# Reading a nanobody interface, one substitution at a time

The target was UPF0235 protein OM076_24185 from Solirubrobacterales, possibly just one domain of it: MTDVSVRLQPRARRDEVVGERAGAIVIRVTAPPVDGKANAALCALVARAAGVPPSRVSVVRGQTSRDKVVRVEGVDEELLKKALLSQSSN

The starting nanobody (VHH) was: QVQLAESGGGLVQPGGSLRLSCSASGGTFGINTMGWYRQAPGKQRELVASILISVGDVTNYADSVKGRFTISRDNVEKRVYLEMNNLKPEDTAVYYCNANKKLIDYWGQGTQVTVSS

The predicted pose of the binder on its target:
């Protein structure tokens, strides 16, 4: 199991991984921050980037905060961060 | 952009083996992951196996195929393979090659795998 700190920015124009700031990966999703939609979009994005089934990804802290901890099974922390950051344009 | 072509599907008996192949062409530089998904009639498309190219070809498998299926890659020819062993009727589905580049998914046309006696 691997936990990664995420700063989520909802209602973006597109899904993207922006970069890493202050120990958190900044991630944008198009979904609004209502009824768990942004959290679901975040988990789907992380699963795609890590190449794991969506069922292996969950928000374990900060369900109602933009500062979140996302848990991923089957990928170690250093590899998970590299996989996410490789999605960044810059 | 990225174009994917699958081959190797077919009809086999339970316990049999198949090898799927997928070739990628077009804008293949910067592909982050490649993998295989499958979709049975009336079900959602599900991940079968993936290879994380951007981080040194780390592989992941769905629990239902772990130990029976093996994903591998030929970087020179931009090909990905799925070796499927000990096939079961539950593995019957259309298998799709997938590539993910900057969070955009690209899909092949699919190849039918049917496991039936």
């Amino acid at each position: 199991m691997t936990d990664v700190s995420v700063r989520l920015q909802p209602r973006a124009r597109r899904d993207e991984v922006v970069g890493e700031r202050a120990g958190a990966i900044v991630i944008r999703v198009t979904a609004p921050p209502v009824d768990g939609k942004a959290n679901a979009a975040l988990c789907a994005l992380v699963a795609r980037a890590a190449g794991v089934p969506p069922s292996r990804v969950s928000v374990v802290r900060g369900q109602t905060s933009r500062d979140k901890v996302v848990r991923v099974e089957g990928v170690d922390e250093e590899l998970l961060k590299k996989a996410l950051l490789s999605q960044s344009s810059n | 952009q990225v174009q994917l072509a699958e081959s190797g599907g077919g009809l086999v008996q339970p316990g049999g083996s198949l090898r799927l192949s997928c070739s990628a062409s077009g804008g293949t530089f910067g592909i982050n992951t490649m993998g295989w998904y499958r979709q049975a009639p009336g079900k959602q498309r599900e991940l079968v196996a993936s290879i994380l190219i951007s981080v040194g070809d780390v592989t992941n498998y769905a629990d239902s195929v772990k130990g029976r299926f093996t994903i591998s890659r030929d970087n020179v020819e931009k090909r990905v393979y799925l070796e499927m062993n000990n096939l079961k009727p539950e593995d019957t589905a259309v298998y799709y090659c997938n590539a993910n580049k900057k969070l955009i998914d690209y899909w092949g046309q699919g190849t039918q795998v049917t496991v039936s006696s």

The target site consisted of a helical stretch around Leu45, Arg48, Ala49 and Ala50, the following loop from Gly51 to Pro53, Arg56, and the C-terminal helix from Leu79 to Gln87 with its short tail. Asp15, Glu16 and Val17 lay alongside. Numbering is sequential along each chain, with no antibody scheme applied.

All structures and binding outcomes here were computed, with no affinity measurements behind them. Each mutant was compared with the baseline, meaning the best design up to that point.

## 1. Val58 to Met

Binder Val58, in CDR2, rested against target Leu79. What Met did, basically, was reduce predicted binding, so it was dropped.

Met kept Leu79 and also reached target Val75, while binder Asn60 and Asn100 gained hydrogen bonds. Those contacts don't explain the loss, though a flexible Met may cost more to hold in place than a compact Val.

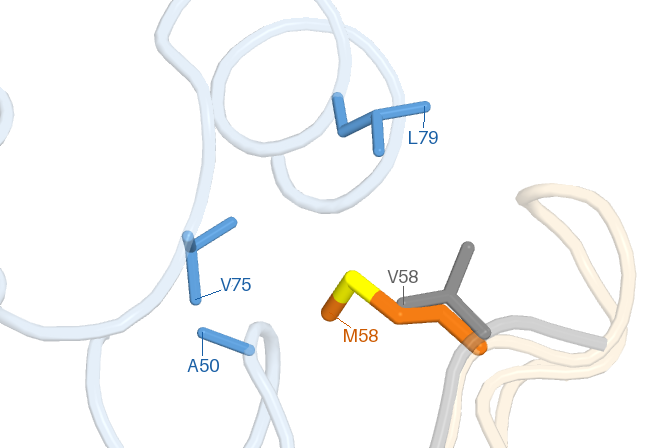
Val58 to Met near target Ala50, Val75 and Leu79, with the old side chain gray, the new one orange and target residues blue. Throughout, dashed lines are the polar contacts of just the one model drawn; a bond that most other predictions lack is treated as absent in the text.

## 2. Asp105 to Trp

Binder Asp105, in CDR3, only grazed target Arg48. The calculations indicated that Trp was roughly neutral toward complex formation, and Asp stayed.

The indole lay against Arg48, and binder Asn100 gained a hydrogen bond to target Gln87. Aromatic rings often pair well with arginine, but here that apparently bought nothing over an acid.

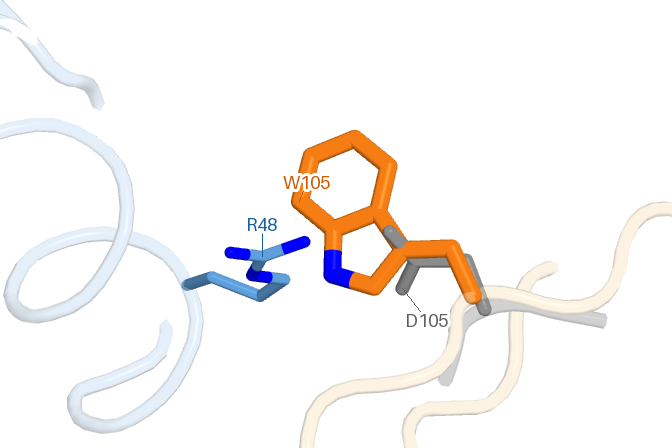
Asp105 to Trp beside target Arg48.

## 3. Asn32 to Glu

Binder Asn32, in CDR1, hydrogen-bonded to target Ser86, including its backbone, and leaned on Gln87. The Glu substitution sharply reduced predicted affinity and was discarded.

No reliable binding mode emerged. Glu is longer, charged and unable to donate a hydrogen bond, so it plausibly fitted poorly at this helix end.

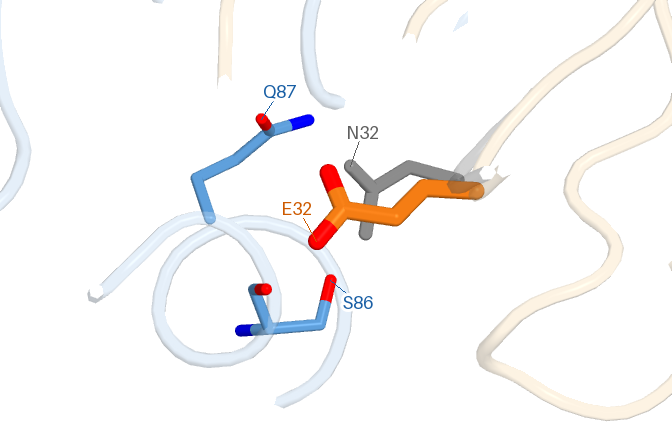
Asn32 to Glu, laid onto the earlier design's pose, with target Ser86 and Gln87.

## 4. Leu52 to Phe

Binder Leu52, in CDR2, sat against target Ala50. With Phe, the predicted change in binding was a large decrease, so Leu remained.

The mutant could not be placed on the target with confidence. Both residues are hydrophobic, which suggests that the trouble was the size and shape of a rigid ring.

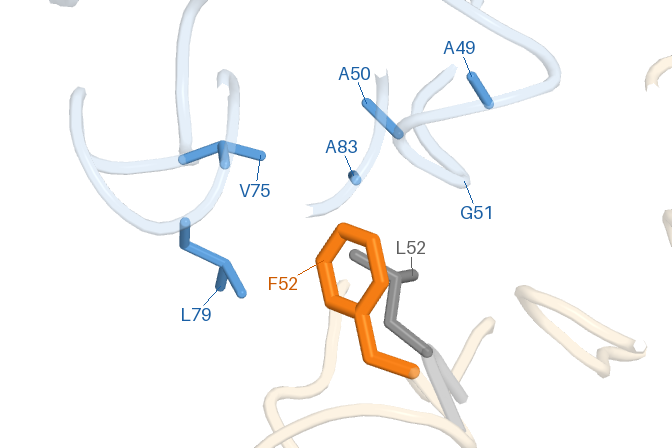
Leu52 to Phe among target Ala49, Ala50, Gly51, Val75, Leu79 and Ala83.

## 5. Lys102 to Ile

Binder Lys102, in CDR3, made only glancing contact with target Gln87 and Ser88. Honestly, the Ile mutant looked like an improvement in the model, and it became the baseline.

Ile packed against Gln87 and hydrogen-bonded to it through its own backbone. A β-branched residue may have steadied the loop for that bond. Binder Asn100 also bonded to Gln87, but it had done so in mutants 1 and 2 without an overall gain.

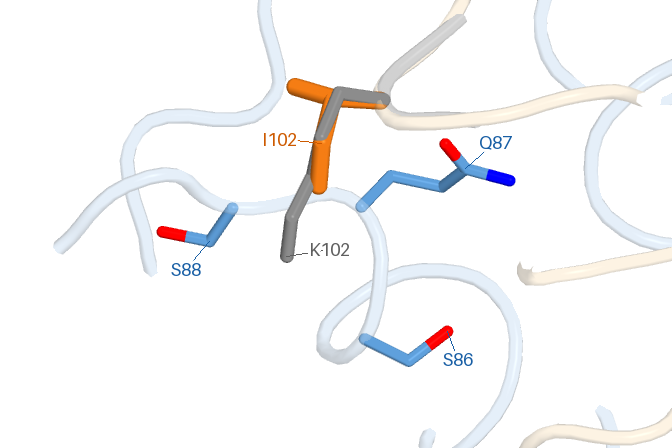
Lys102 to Ile next to target Ser86, Gln87 and Ser88.

## 6. Asn32 to Ser

Binder Asn32 still bonded to target Ser86 and touched Gln87. Swapping in Ser cut predicted binding heavily, and the baseline stood.

The complex had no trustworthy pose. Being small and polar was evidently not enough, perhaps because Ser offered too little surface to sit snugly against those two residues.

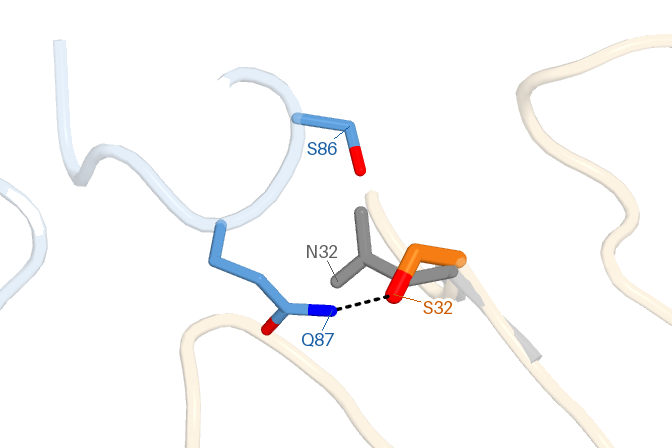
Asn32 to Ser near target Ser86 and Gln87.

## 7. Ile102 to Gln

Binder Ile102 held target Gln87 through packing and a backbone hydrogen bond. The calculations indicated that Gln disfavored complex formation, so Ile was kept.

The new side chain merely brushed target Gln87, Ser88 and Ser89, and both the backbone bond and binder Asn100's bond to Gln87 disappeared. Like Lys, a flexible polar residue seemed unable to seat this loop.

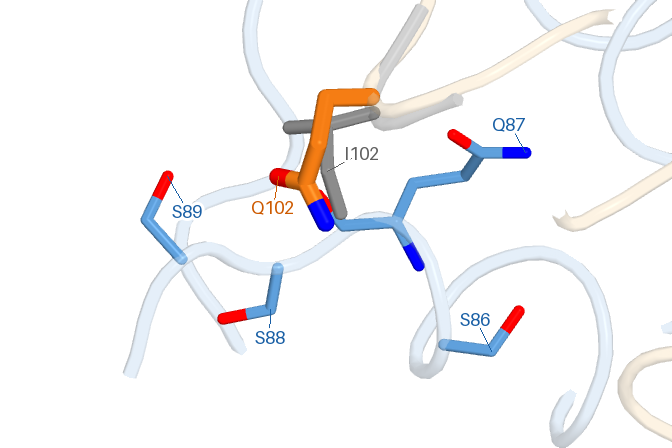
Ile102 to Gln alongside target Ser86, Gln87, Ser88 and Ser89.

## 8. Leu103 to Asn

Binder Leu103, in CDR3, nestled among target Asp15, Glu16, Leu45 and Gln87, with a backbone hydrogen bond to Gln87. The Asn substitution greatly lowered predicted affinity and was not retained.

No convincing docked arrangement remained. Leu probably served as a hydrophobic anchor, and an amide would be costly to bury against Leu45.

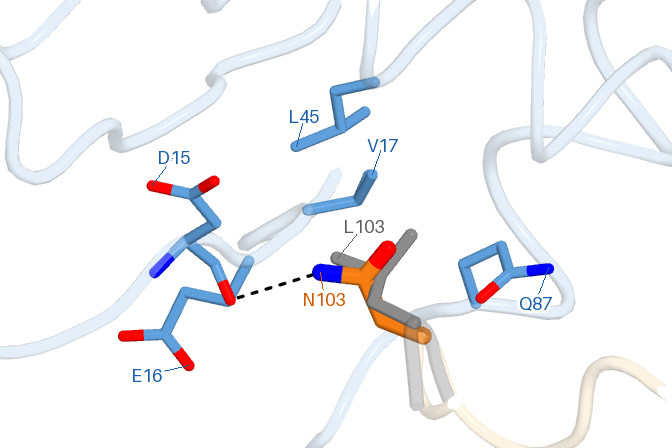
Leu103 to Asn among target Asp15, Glu16, Val17, Leu45 and Gln87.

## 9. Asn100 to Phe

Binder Asn100, in CDR3, hydrogen-bonded to target Gln87. For Phe, the predicted change in binding was an increase, and this mutant took over as the baseline.

The ring contacted target Arg48, Ala49 and Gln87, spanning the two helices. Covering Ala49 and the flanks of two long side chains was presumably worth more than the lost hydrogen bond.

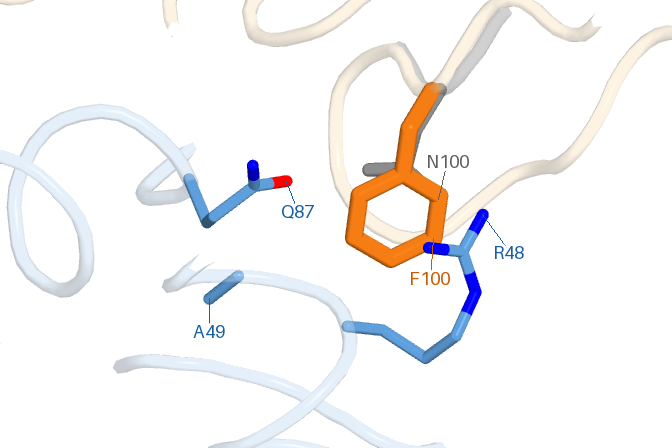
Asn100 to Phe with target Arg48, Ala49 and Gln87.

## 10. Ile102 to Gly

Binder Ile102 was still packed against and backbone-bonded to target Gln87. Frankly, the Gly mutant looked like a big step backward in the prediction, and Ile stayed.

Gly scarcely reached Gln87. It has the same backbone hydrogen-bonding groups yet lost the bond, supporting the idea that Ile's side chain helped position the loop.

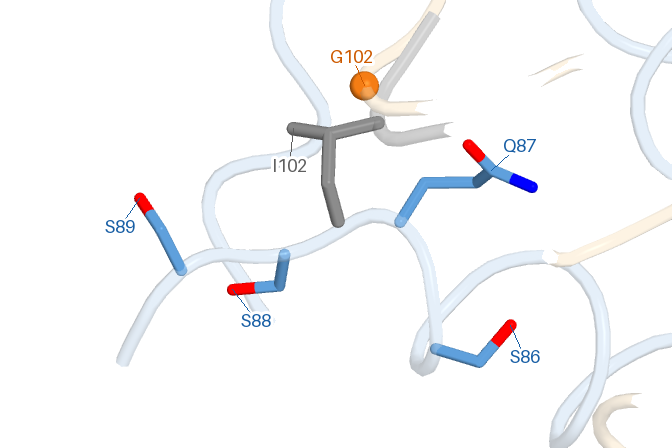
Ile102 to Gly near target Ser86, Gln87, Ser88 and Ser89.

## 11. Asn32 to Pro

In this baseline, binder Asn32 hydrogen-bonded to target Ser86 and lay against Gln87. What Pro did was boost predicted binding, so it was carried forward.

Pro packed on both residues. The binder also gained hydrogen bonds from Thr33 to the backbone of target Ala49, from Asn60 to target Arg56, and from the Phe100 backbone to target Gln87. Binder Val55 stopped packing on target Ala83, as did binder Ile102 on Gln87.

Asn's hydrogen bond was therefore dispensable in this background. Taken with Glu and Ser, the result suggests that a close, compact fit mattered most, perhaps helped by Pro stiffening CDR1.

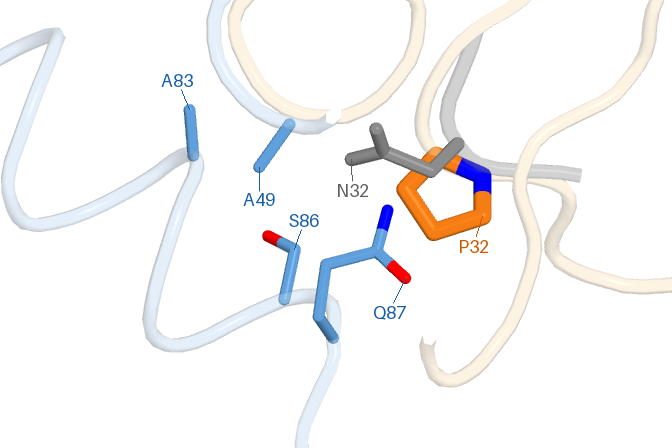
Asn32 to Pro near target Ala49, Ala83, Ser86 and Gln87.

## 12. Leu52 to Tyr

Binder Leu52 still rested on target Ala50. The calculations indicated that Tyr strongly disfavored complex formation, and it was set aside.

Tyr hydrogen-bonded to the Ala50 backbone and contacted target Ala83, which doesn't itself explain the loss. Given the Phe result, an aromatic ring was probably too bulky here.

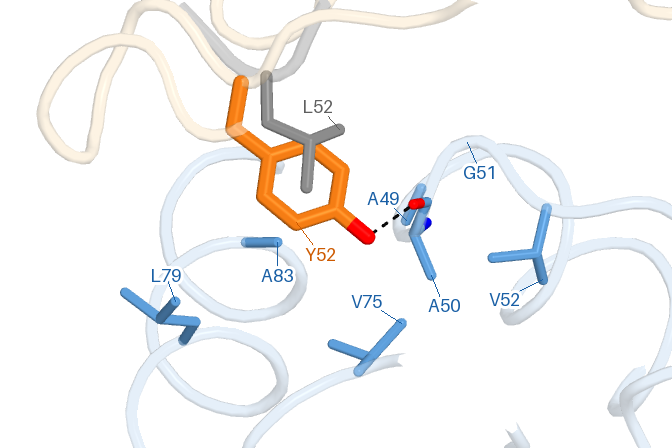
Leu52 to Tyr among target Ala49, Ala50, Gly51, Val52, Val75, Leu79 and Ala83.

## 13. Thr33 to His

Binder Thr33, in CDR1, hydrogen-bonded to the backbone of target Ala49. The His substitution reduced predicted affinity, so Thr remained.

His bonded to the backbone of target Arg48 instead. Binder Pro32 lost its packing on target Ser86 and Gln87, and binder Asn60 lost its bond to target Arg56. The larger residue may have nudged CDR1 away from the surface.

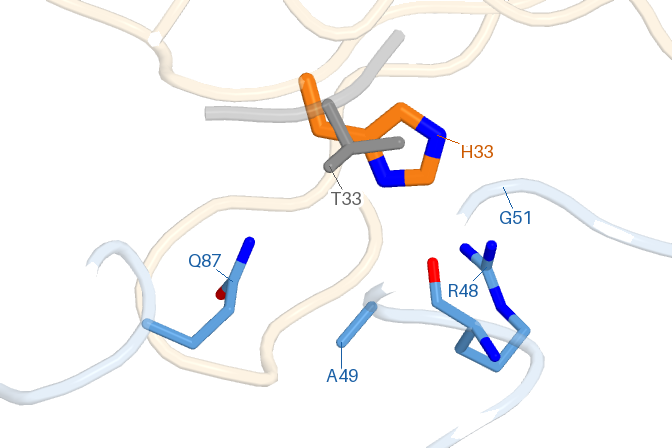
Thr33 to His with target Arg48, Ala49, Gly51 and Gln87.

## 14. Leu103 to Trp

Binder Leu103 now touched target Asp15, Glu16, Val17, Leu45 and Gln87, keeping its backbone bond to Gln87. With Trp, the computed change in binding was a steep drop, and Leu was retained.

Trp preserved those contacts, reached target Ala49 and added a hydrogen bond to the Gln87 backbone. Nothing there accounts for the drop, although crowding is plausible. Together with Asn, it suggests that this pocket selected for both size and hydrophobicity.

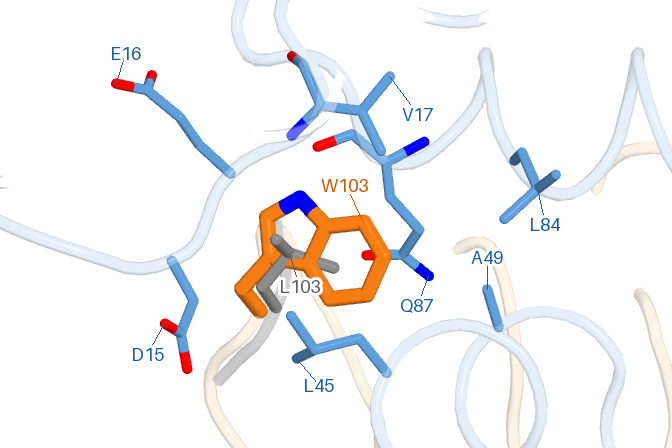
Leu103 to Trp among target Asp15, Glu16, Val17, Leu45, Ala49, Leu84 and Gln87.

## 15. Asp105 to Glu

Binder Asp105 by now formed a salt bridge with target Arg48. Honestly, the Glu mutant looked like a wash in the model, leaving the baseline unchanged.

Glu kept the bridge and added packing against Arg48. Binder Asn98 lost its hydrogen bond to that arginine, while binder Asn60 bonded to the target Gly51 backbone and binder Phe100 reached target Leu45. Since Trp had also been neutral, this position seemed tolerant.

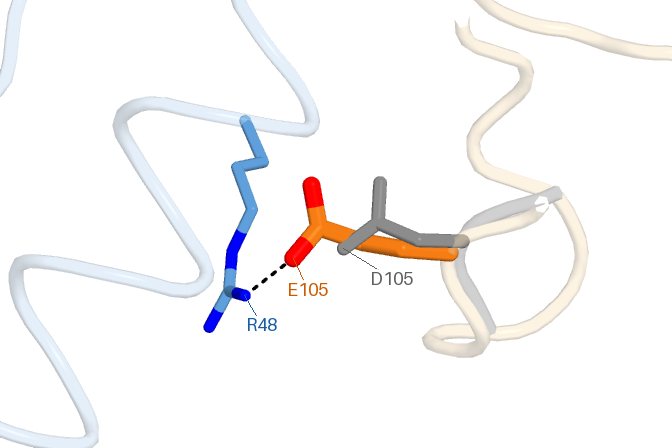
Asp105 to Glu beside target Arg48.

## 16. Leu52 to Val

Binder Leu52 remained against target Ala50. Val basically left predicted binding as it was, and was not adopted.

Val kept the Ala50 contact. Binder Val55 regained target Ala83, while binder Asn60 lost its bond to target Arg56. A smaller aliphatic residue apparently fitted where aromatic ones had not.

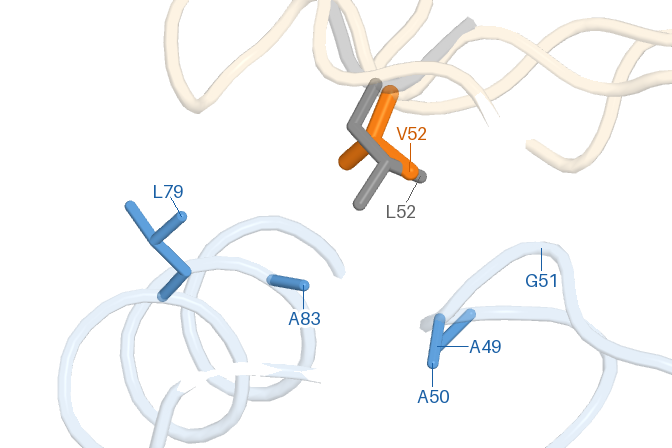
Leu52 to Val near target Ala49, Ala50, Gly51, Leu79 and Ala83.

## What this target wants from a binder

The best design was mutant 11, combining Lys102 to Ile, Asn100 to Phe and Asn32 to Pro. It was predicted to bind far better than the starting nanobody, with a confidently modelled interface.

Its sequence was: QVQLAESGGGLVQPGGSLRLSCSASGGTFGIPTMGWYRQAPGKQRELVASILISVGDVTNYADSVKGRFTISRDNVEKRVYLEMNNLKPEDTAVYYCNAFKILIDYWGQGTQVTVSS

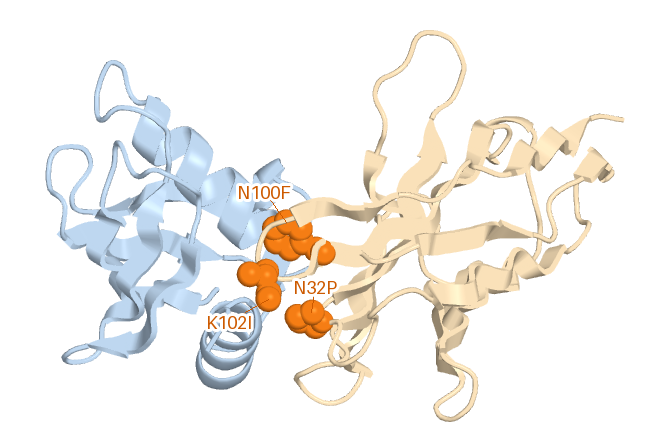
The whole final complex, with the target pale blue, the binder pale orange and side chains that differ from the start as orange spheres.

The predictions favored a binder whose CDR3 gripped target Gln87 through backbone hydrogen bonds from positions 100, 102 and 103. The preferred side chains were aromatic Phe100 across target Arg48 and Ala49, β-branched Ile102, and medium-sized, hydrophobic Leu103 in the pocket by target Val17 and Leu45.

In CDR1, they favored compact, rigid Pro32 against target Ser86 and Gln87, with small Thr33 bonding to the target Ala49 backbone. In CDR2, they favored Leu or Val at 52 against target Ala50, and Val58 against target Leu79. Binder Asp63 and Asp105 formed salt bridges with target Arg56 and Arg48, respectively, though 63 went untested and 105 tolerated change.

The predicted choices to avoid were aromatics at binder position 52, Asn or Trp at 103, Glu or Ser at 32, Gly or long polar residues at 102, His at 33 and Met at 58. Several of these added contacts and still fared worse, so a well-fitting side chain appeared to matter more than one that touched more of the target.